# Antibody mutations at a loop of a DUF6894 protein

A phenylalanine on a loop, held between the antibody's heavy and light chains, is the most distinctive residue of this site. The target is a DUF6894 domain-containing protein from Methylobacteriaceae, possibly a single domain of it, and the binder is an antibody Fv. Every structure and outcome here reflects a computed view of the interface, not a laboratory measurement.

Target: MDNGDRGVMTMPQERCHFHCTDGFDVVFDLQGRTVTEEEVRPACASVAADLMQGCAAPVDWSAWIVDVHDAYGQHVMTFGFDEIANEVDIRPALAA

Starting design: VH: QVQLVQSGAEVKKPGSSVKVSCKASGGTFGDIVIHWVRQAPGQGLEYLGYIILPLGTTNYNEKFKGRVTITADKSTSTAYMELSSLRSEDTAVYYCARGKVERPYSALAYWGQGTMVTVSS VL: DVVMTQSPLSLPVTLGQPASISCRSSQSLGGSFLGDSLYWFQQRPGQSPRRLIYKVSNRDSGVPDRFSGSGSGTDFTLKISRVEAEDVGVYYCMQGLQNPATFGQGTKLEIK

Structure prediction before any mutation:
């Protein structure tokens, strides 16, 4: 295997889809975005924050989650909207 | 075009378990929520729980106190509901239902044909 | 659990006349994404339930325009402007805001 630029690319990237839901309503991320493993939680927080900021009407978000799967449909992470307060650095879509 | 085809009727003894299948065709199977609802003979509808298919997250009606388990198999486009410790009052038609993925998404749009489960000694 | 109360439970109607079914929730159904979390289902004799209306007033495709839904908060109504023979069946309201989702008792519509 040719790894001539091994030091430049330290973490593999893959396409993940960040769907938001409370079990009855769903907002799909059909295009997805390319992230590393470390970028998944910050991306969840960003997706959740964007949805909440984009809603003009007051919504009870307490049951909402971000459901993340990879391009093969394998589960990657479940992130509660209430977890946003635990993120120190929420980046917009990880500079997509 | 979207169809949910459920497994056939079952007769069970008290204390046993039943596992009902729900096979989806004609539409996307991933990125949806599958719901389970039952109806005792001559009675109304009672909600059991749901599974969010992309990740397998489940939520159950507390009335059933851990007797209900909902699962899915993406490779066969099939969802399952298992009810354990069966009692005579669990005799009902069991339905699966799924949401409609057109934007915006909306719940319980498509229903299976139902599976009659009879619990008798 | 949110209690959904339908009225009337039995509704005999003359062909061609209007029908109205009330659904009241024990808690407000507001605070849901994109509208109050209130759904209407029809179950014809011997058939599975069929969704008629989602989020209070949104009629599904293939549902005749004689069906309409209205209301907000705790009080909701399903109306049929002119009842036809095919409308015989049981009608259920449902809330999907709080777990578990809950249904009304059902309203049996019959042609008298």
């Amino acid at each position: 295997m040719d790894n001539g630029d091994r030091g430049v690319m330290t973490m593999p990237q893959e396409r993940c889809h960040f769907h938001c839901t409370d079990g009855f309503d769903v907002v799909f991320d059909l295009q997805g975005r390319t992230v590393t493993e470390e970028e998944v939680r910050p991306a969840c927080a960003s997706v959740a924050a964007d949805l909440m900021q984009g809603c003009a009407a007051p919504v009870d978000w307490s049951a909402w989650i971000v459901d993340v799967h990879d391009a093969y449909g394998q589960h990657v992470m479940t992130f509660g909207f209430d977890e946003i307060a635990n993120e120190v650095d929420i980046r917009p879509a990880l500079a997509a | 075009q979207v169809q949910l085809v459920q497994s056939g009727a079952e007769v069970k003894k008290p204390g046993s378990s039943v596992k009902v299948s729900c096979k989806a065709s004609g539409g996307t199977f991933g990125d949806i929520v599958i719901h389970w609802v039952r109806q005792a003979p001559g009675q109304g509808l009672e909600y059991l729980g749901y599974i969010i298919l992309p990740l397998g997250t489940t939520n159950y009606n507390e009335k059933f106190k851990g007797r209900v388990t909902i699962t899915a198999d993406k490779s066969t486009s099939t969802a399952y509901m298992e009810l354990s410790s069966l009692r005579s009052e669990d005799t009902a038609v069991y339905y699966c239902a799924r949401g409609k993925v057109e934007r915006p998404y909306s719940a319980l749009a498509y229903w299976g044909q139902g599976t009659m489960v009879t619990v008798s000694s | 659990d949110v209690v959904m109360t339908q009225s009337p439970l039995s509704l005999p109607v003359t062909l061609g006349q209007p029908a109205s079914i009330s659904c009241r929730s024990s808690q407000s159904l507001g605070g849901s994404f994109l509208g109050d979390s209130l759904y209407w289902f029809q179950q014809r004799p011997g058939q599975s339930p069929r969704r008629l209306i989602y989020k209070v007033s949104n009629r599904d495709s293939g549902v005749p325009d004689r069906f309409s839904g209205s209301g907000s908060g705790t009080d909701f109504t399903l109306k049929i402007s002119r009842v036809e023979a095919e409308d015989v069946g049981v009608y259920y309201c449902m809330q999907g805001l709080q777990n578990p989702a809950t249904f009304g008792q059902g309203t049996k519509l019959e042609i008298k």

Numbering is sequential along each chain, and antibody residues are marked heavy or light. At the start, target Phe24 is surrounded by heavy His35, Tyr47, Tyr105, Ala107 and Leu108 and by light Met94 and Ala101. Next to it, target Asp25 forms a salt bridge with light Lys55, while light Phe33 rests on a largely hydrophobic patch. Heavy Asp31 and Leu55 reach the target's strands around His19 and Asp67. Each mutant is made from the running best and compared with it.

1. Heavy Val33Phe is disfavored by the calculation. The valine, in CDR-H1, only grazes target Gly23 and Val26, and with phenylalanine the antibody cannot be placed reliably on the target. The ring may be too large for the space beside the loop, although there are no dependable new contacts to confirm this.

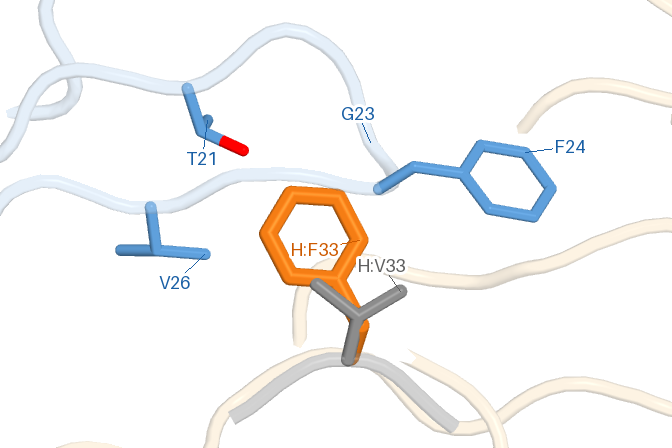
Heavy Val33Phe is overlaid on the earlier pose near target Gly23, Phe24 and Val26, with the old side chain gray, the new one orange and target residues blue. Throughout, dashed lines are the polar contacts of just the one model drawn; a bond that most other predictions lack is treated as absent in the text.

2. With heavy Asp31Leu + Val33Ile + Leu55Ile, predicted binding is much stronger. Heavy position 31 trades hydrogen bonds to target His19 and His69 for packing against Val26 and Asp67. Heavy Ile33 settles against target Gly23, and heavy Ile55, in CDR-H2, keeps the leucine's contacts with target Asp67 and His75. Removing a negative charge near target Asp67 and fitting the loop more closely could both help, but neither effect is isolated. All three mutations are carried forward.

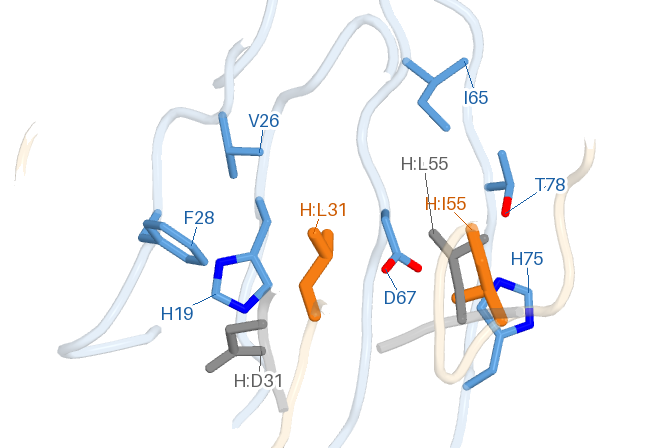
Heavy Leu55Ile and Asp31Leu are shown with target His19, Val26, Phe28, Asp67 and His75.

3. Heavy His35Ile + heavy Tyr105Glu + light Ala101Leu is predicted to be very harmful. All the original residues touch target Phe24, and the mutant has no trustworthy bound arrangement. Reshaping this pocket while putting a carboxylate near target Asp25 is a plausible cause.

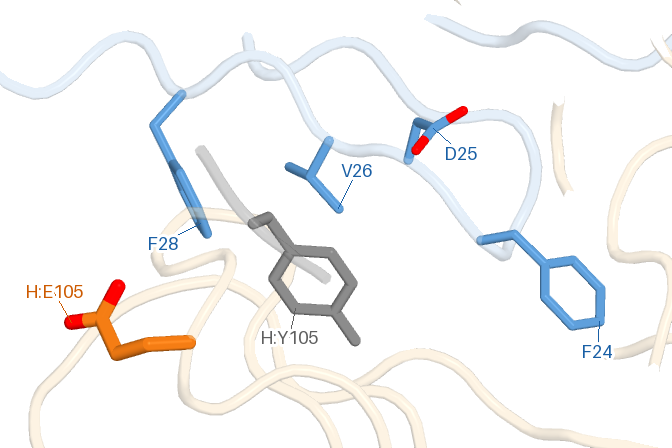
Heavy Tyr105Glu is overlaid on the earlier pose beside target Phe24, Asp25, Val26 and Phe28.

4. The calculation strongly disfavors heavy Tyr105Leu. This CDR-H3 tyrosine lies across target Phe24, Asp25, Val26 and Phe28, whereas leucine merely brushes Asp25 and Val26. A hydrogen bond from light Gln98 to target Asp60 also disappears. Hydrophobicity alone seems insufficient here, since leucine lacks the reach and flat face of the ring.

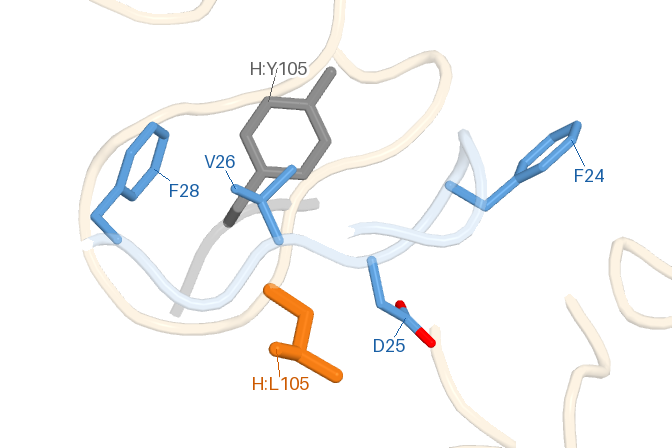
Heavy Tyr105Leu is shown against target Phe24, Asp25, Val26 and Phe28.

5. Heavy Leu31Ile is predicted to be helpful. The side chain stays on target Val26 but leaves Asp67 for His19 and Phe28, so branching closer to the backbone appears to suit this ring-lined surface. Elsewhere, heavy Thr57 gains packing on target Asp67 and a hydrogen bond to Thr78, and heavy Lys74 bonds to target Gln74. Light Ser32 loses its hydrogen bond to target Asp25. This mutant becomes the running best.

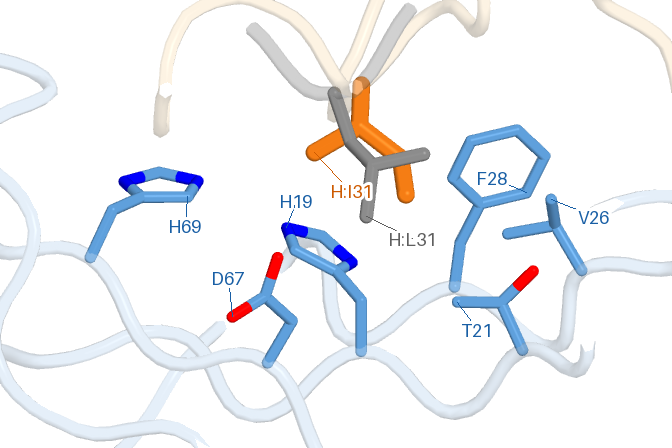
Heavy Leu31Ile is shown among target His19, Val26, Phe28 and Asp67.

6. Predicted binding is much weaker with heavy Ile31Thr + light Phe33Pro + light Gly96Asp. Heavy Thr31 hydrogen-bonds to target Asp67 but gives up His19 and Phe28. In CDR-L1, proline keeps target Trp61 and Trp64 and adds Val59, yet loses the phenylalanine's contacts with Asp25, Val27, Leu51 and Cys55. Light Asp96, in CDR-L3, meets target Phe24 but brings its negative charge close to Asp25. Lost packing and charge repulsion may both contribute.

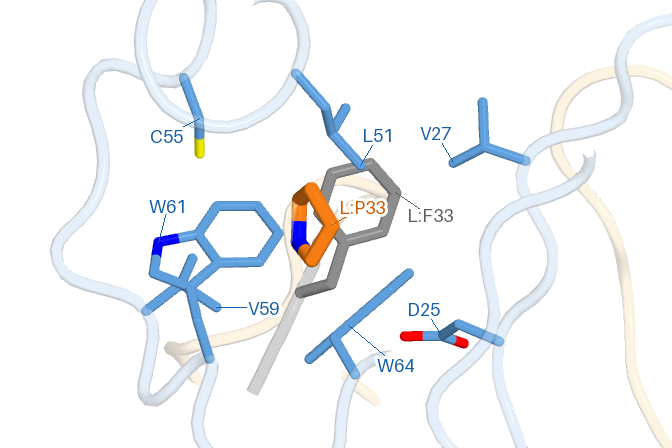
Light Phe33Pro is shown with target Val27, Leu51, Cys55, Val59, Trp61 and Trp64.

7. Heavy Phe29Val + heavy Ile31Met + light Lys55Arg is strongly disfavored. Heavy Phe29, in CDR-H1, leans on target Phe28 and Leu30, while the shorter valine makes no lasting contact. Methionine keeps the isoleucine's partners, and arginine preserves the salt bridge to target Asp25. The missing ring is the most visible loss, although the other mutations could keep their contacts and still fit less well.

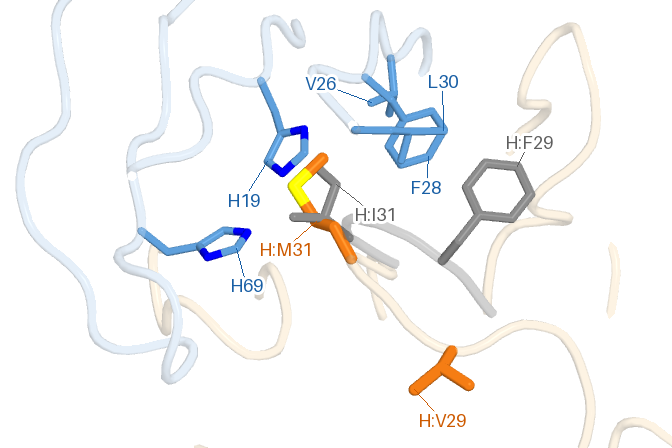
Heavy Ile31Met and Phe29Val are shown near target His19, Val26, Phe28 and Leu30.

8. Heavy Ile52Lys is predicted to do great harm. The CDR-H2 isoleucine sits just within reach of target Thr21, Ile65 and Asp67. Lysine might seem a natural partner for that aspartate, but no reliable complex emerges. Perhaps the position is too enclosed for a long, charged side chain.

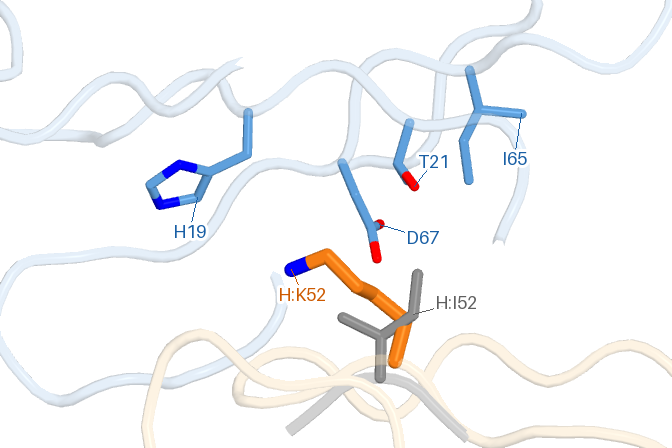
Heavy Ile52Lys is overlaid on the earlier pose near target Thr21, Ile65 and Asp67.

9. For heavy Arg103Met + heavy Tyr105His + light Lys55Thr, predicted binding is far weaker. Heavy position 103 makes only glancing contact before and after. Histidine skims target Phe24 and Asp25 where tyrosine covers the loop, and threonine in CDR-L2 cannot keep the salt bridge to Asp25. A new backbone hydrogen bond between heavy Pro104 and target Val26 apparently does not make up for these losses.

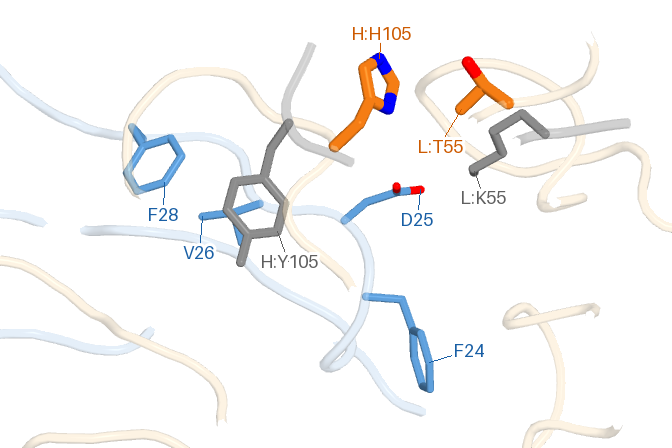
Heavy Tyr105His and light Lys55Thr are shown with target Phe24, Asp25, Val26 and Phe28.

10. The calculation strongly disfavors heavy Thr28Lys + heavy Ile55Leu + light Gly30Gln. Neither the new lysine nor the glutamine engages the target steadily. Heavy Ile55 rests on target Asp67, His69 and His75, but leucine only grazes Gln74 and His75, and nearby heavy Thr57 loses its hold on target Asp67. This suggests that isoleucine seats CDR-H2 better, though the accompanying mutations could also shift the loops.

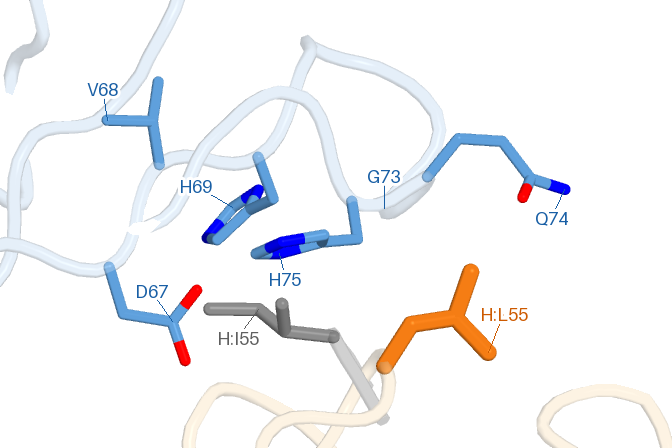
Heavy Ile55Leu is shown beside target Asp67, His69, Gln74 and His75.

11. Heavy Ile55Leu + Tyr105Phe + Ala107Pro is predicted to be very harmful. Leucine again makes only faint contact, now with target His75 and Thr78. Phenylalanine, lacking the tyrosine hydroxyl, keeps target Phe24, Val26 and Phe28 but loses Asp25. Proline still touches target Phe24, though it may constrain CDR-H3. Heavy Ile31 also slips off target Val26 and Phe28, so the damage is spread out and cannot be assigned to one mutation.

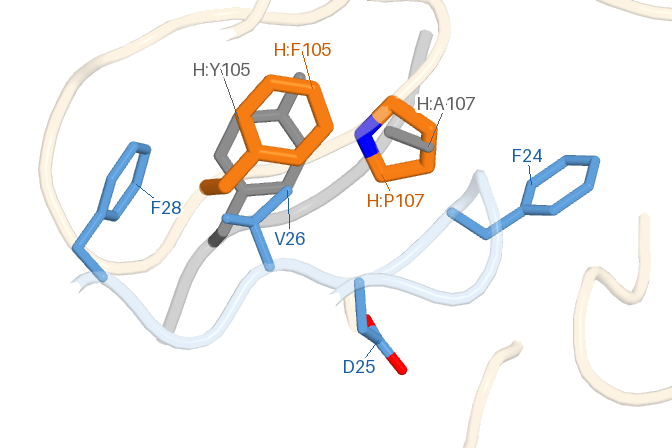
Heavy Tyr105Phe and Ala107Pro are shown with target Phe24, Asp25, Val26 and Phe28.

12. Light Ser32Asn makes predicted binding much weaker. The CDR-L1 serine lightly touches target Asp25 and Val59, and asparagine retains only the latter. Across the interface, heavy Pro54 and Ile55 lose target Gly73 and His69 respectively, and heavy Thr57 loses its hydrogen bond to target Asp67, while some new packing appears elsewhere. The local contacts do not explain so large an effect; the whole antibody may shift.

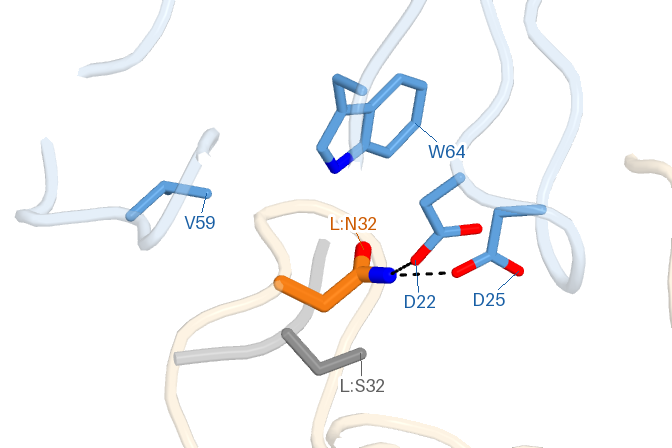
Light Ser32Asn is shown near target Asp22, Asp25, Val59 and Trp64.

13. Heavy Tyr50Phe is strongly disfavored by the calculation. Either ring, in CDR-H2, lies against target Gly23, but the mutant loses the contact of heavy Pro54 with target Gly73 and the hydrogen bond of heavy Lys74 to target Gln74. The hydroxyl seems to matter, for a reason its direct contacts do not reveal.

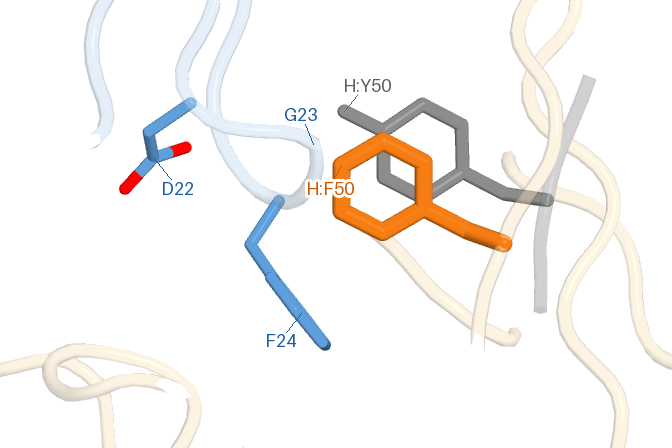
Heavy Tyr50Phe is shown beside target Asp22, Gly23 and Phe24.

14. Heavy Ile33Tyr + heavy Pro54Gly + light Gly96Pro is predicted to be severely harmful. Beforehand, the isoleucine meets target Gly23, the proline meets Gly73, and the glycine brushes Asp22 and Phe24. Afterward, the antibody's placement is uncertain. An aromatic ring at heavy position 33 recalls the first mutant, but exchanging glycine and proline also changes which backbone shapes are available.

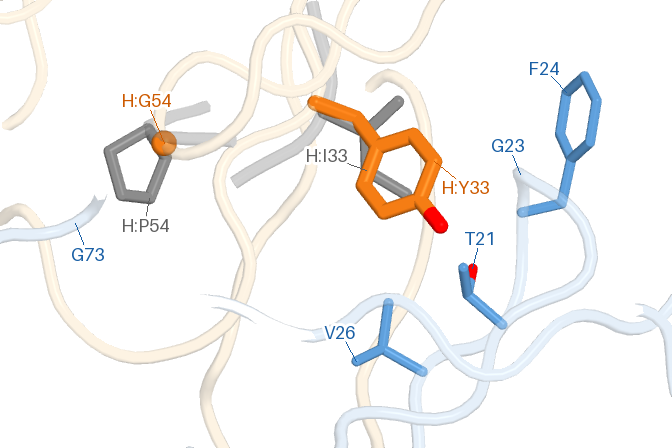
Heavy Ile33Tyr and Pro54Gly are overlaid on the earlier pose with target Gly23, Phe24, Val26 and Gly73.

15. With heavy Ile52Pro, predicted binding is far weaker. Of the isoleucine's faint contacts with target Thr21, Ile65 and Asp67, only the last remains. Heavy Ile55 also comes away from target Asp67 and His69, and heavy Ile31 from target Val26, although heavy Pro54 picks up target His69. Together with the lysine mutant, this suggests that heavy Ile52 helps position its neighbors.

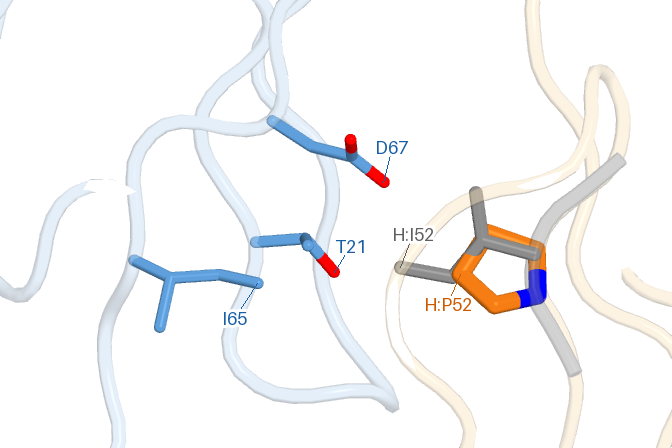
Heavy Ile52Pro is shown with target Thr21, Ile65 and Asp67.

16. The calculation strongly disfavors heavy His35Asn + heavy Pro54Gly + light Gly31Met. In the running best, the histidine lines the pocket for target Phe24, the proline touches Gly73, and the CDR-L1 glycine forms a backbone-to-backbone hydrogen bond with Asp60. The mutant yields no dependable complex, so an altered pocket cannot be distinguished from altered loop shapes as the cause.

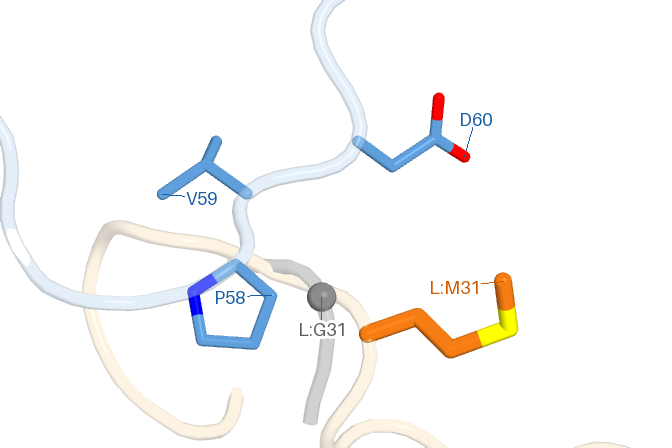
Light Gly31Met is overlaid on the earlier pose near target Pro58, Val59 and Asp60.

The best design overall is mutant 5, which differs from the start by heavy Asp31Ile + Val33Ile + Leu55Ile. Its predicted binding is much stronger than that of the starting design, and its interface is modelled with confidence.

Final design: VH: QVQLVQSGAEVKKPGSSVKVSCKASGGTFGIIIIHWVRQAPGQGLEYLGYIILPIGTTNYNEKFKGRVTITADKSTSTAYMELSSLRSEDTAVYYCARGKVERPYSALAYWGQGTMVTVSS VL: DVVMTQSPLSLPVTLGQPASISCRSSQSLGGSFLGDSLYWFQQRPGQSPRRLIYKVSNRDSGVPDRFSGSGSGTDFTLKISRVEAEDVGVYYCMQGLQNPATFGQGTKLEIK

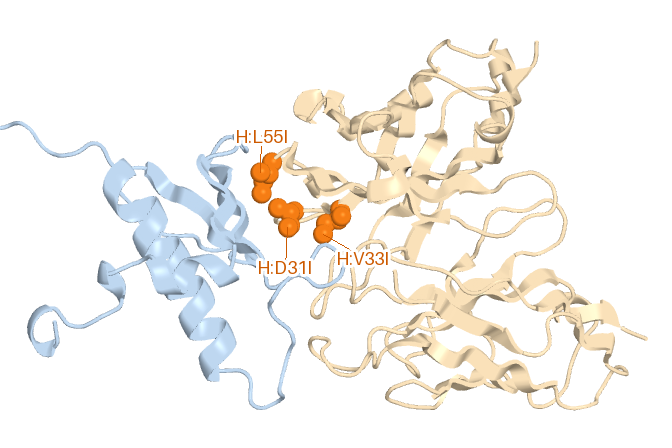
The whole final complex is shown with the target pale blue, the antibody pale orange and the side chains that differ from the start as orange spheres.

Against this target, the predictions favor keeping Phe24 enclosed by heavy His35, Tyr47, Ala107 and Leu108 and light Met94 and Ala101, with heavy Tyr105 spread along the loop. They favor isoleucine at heavy positions 31, 33 and 55, facing target His19, Val26 and Phe28 in the first case, Gly23 in the second, and Asp67, His69 and His75 in the third. Only at heavy position 31 is that benefit seen in isolation. The favored design also keeps a positive charge at light position 55 for target Asp25, an aromatic ring at light position 33 for the patch around target Trp61 and Trp64, and another at heavy position 29 for target Phe28 and Leu30, although these are changed only in combinations.

The predictions argue against aromatic bulk at heavy position 33, smaller side chains at heavy position 105, and lysine or proline at heavy position 52. With less certainty, they discourage negative charge near target Asp25 and adding or removing glycine or proline in the contact loops. They also favor leaving heavy Tyr50 and light Ser32 alone: even a conservative mutation at a residue with modest contacts can greatly weaken predicted binding.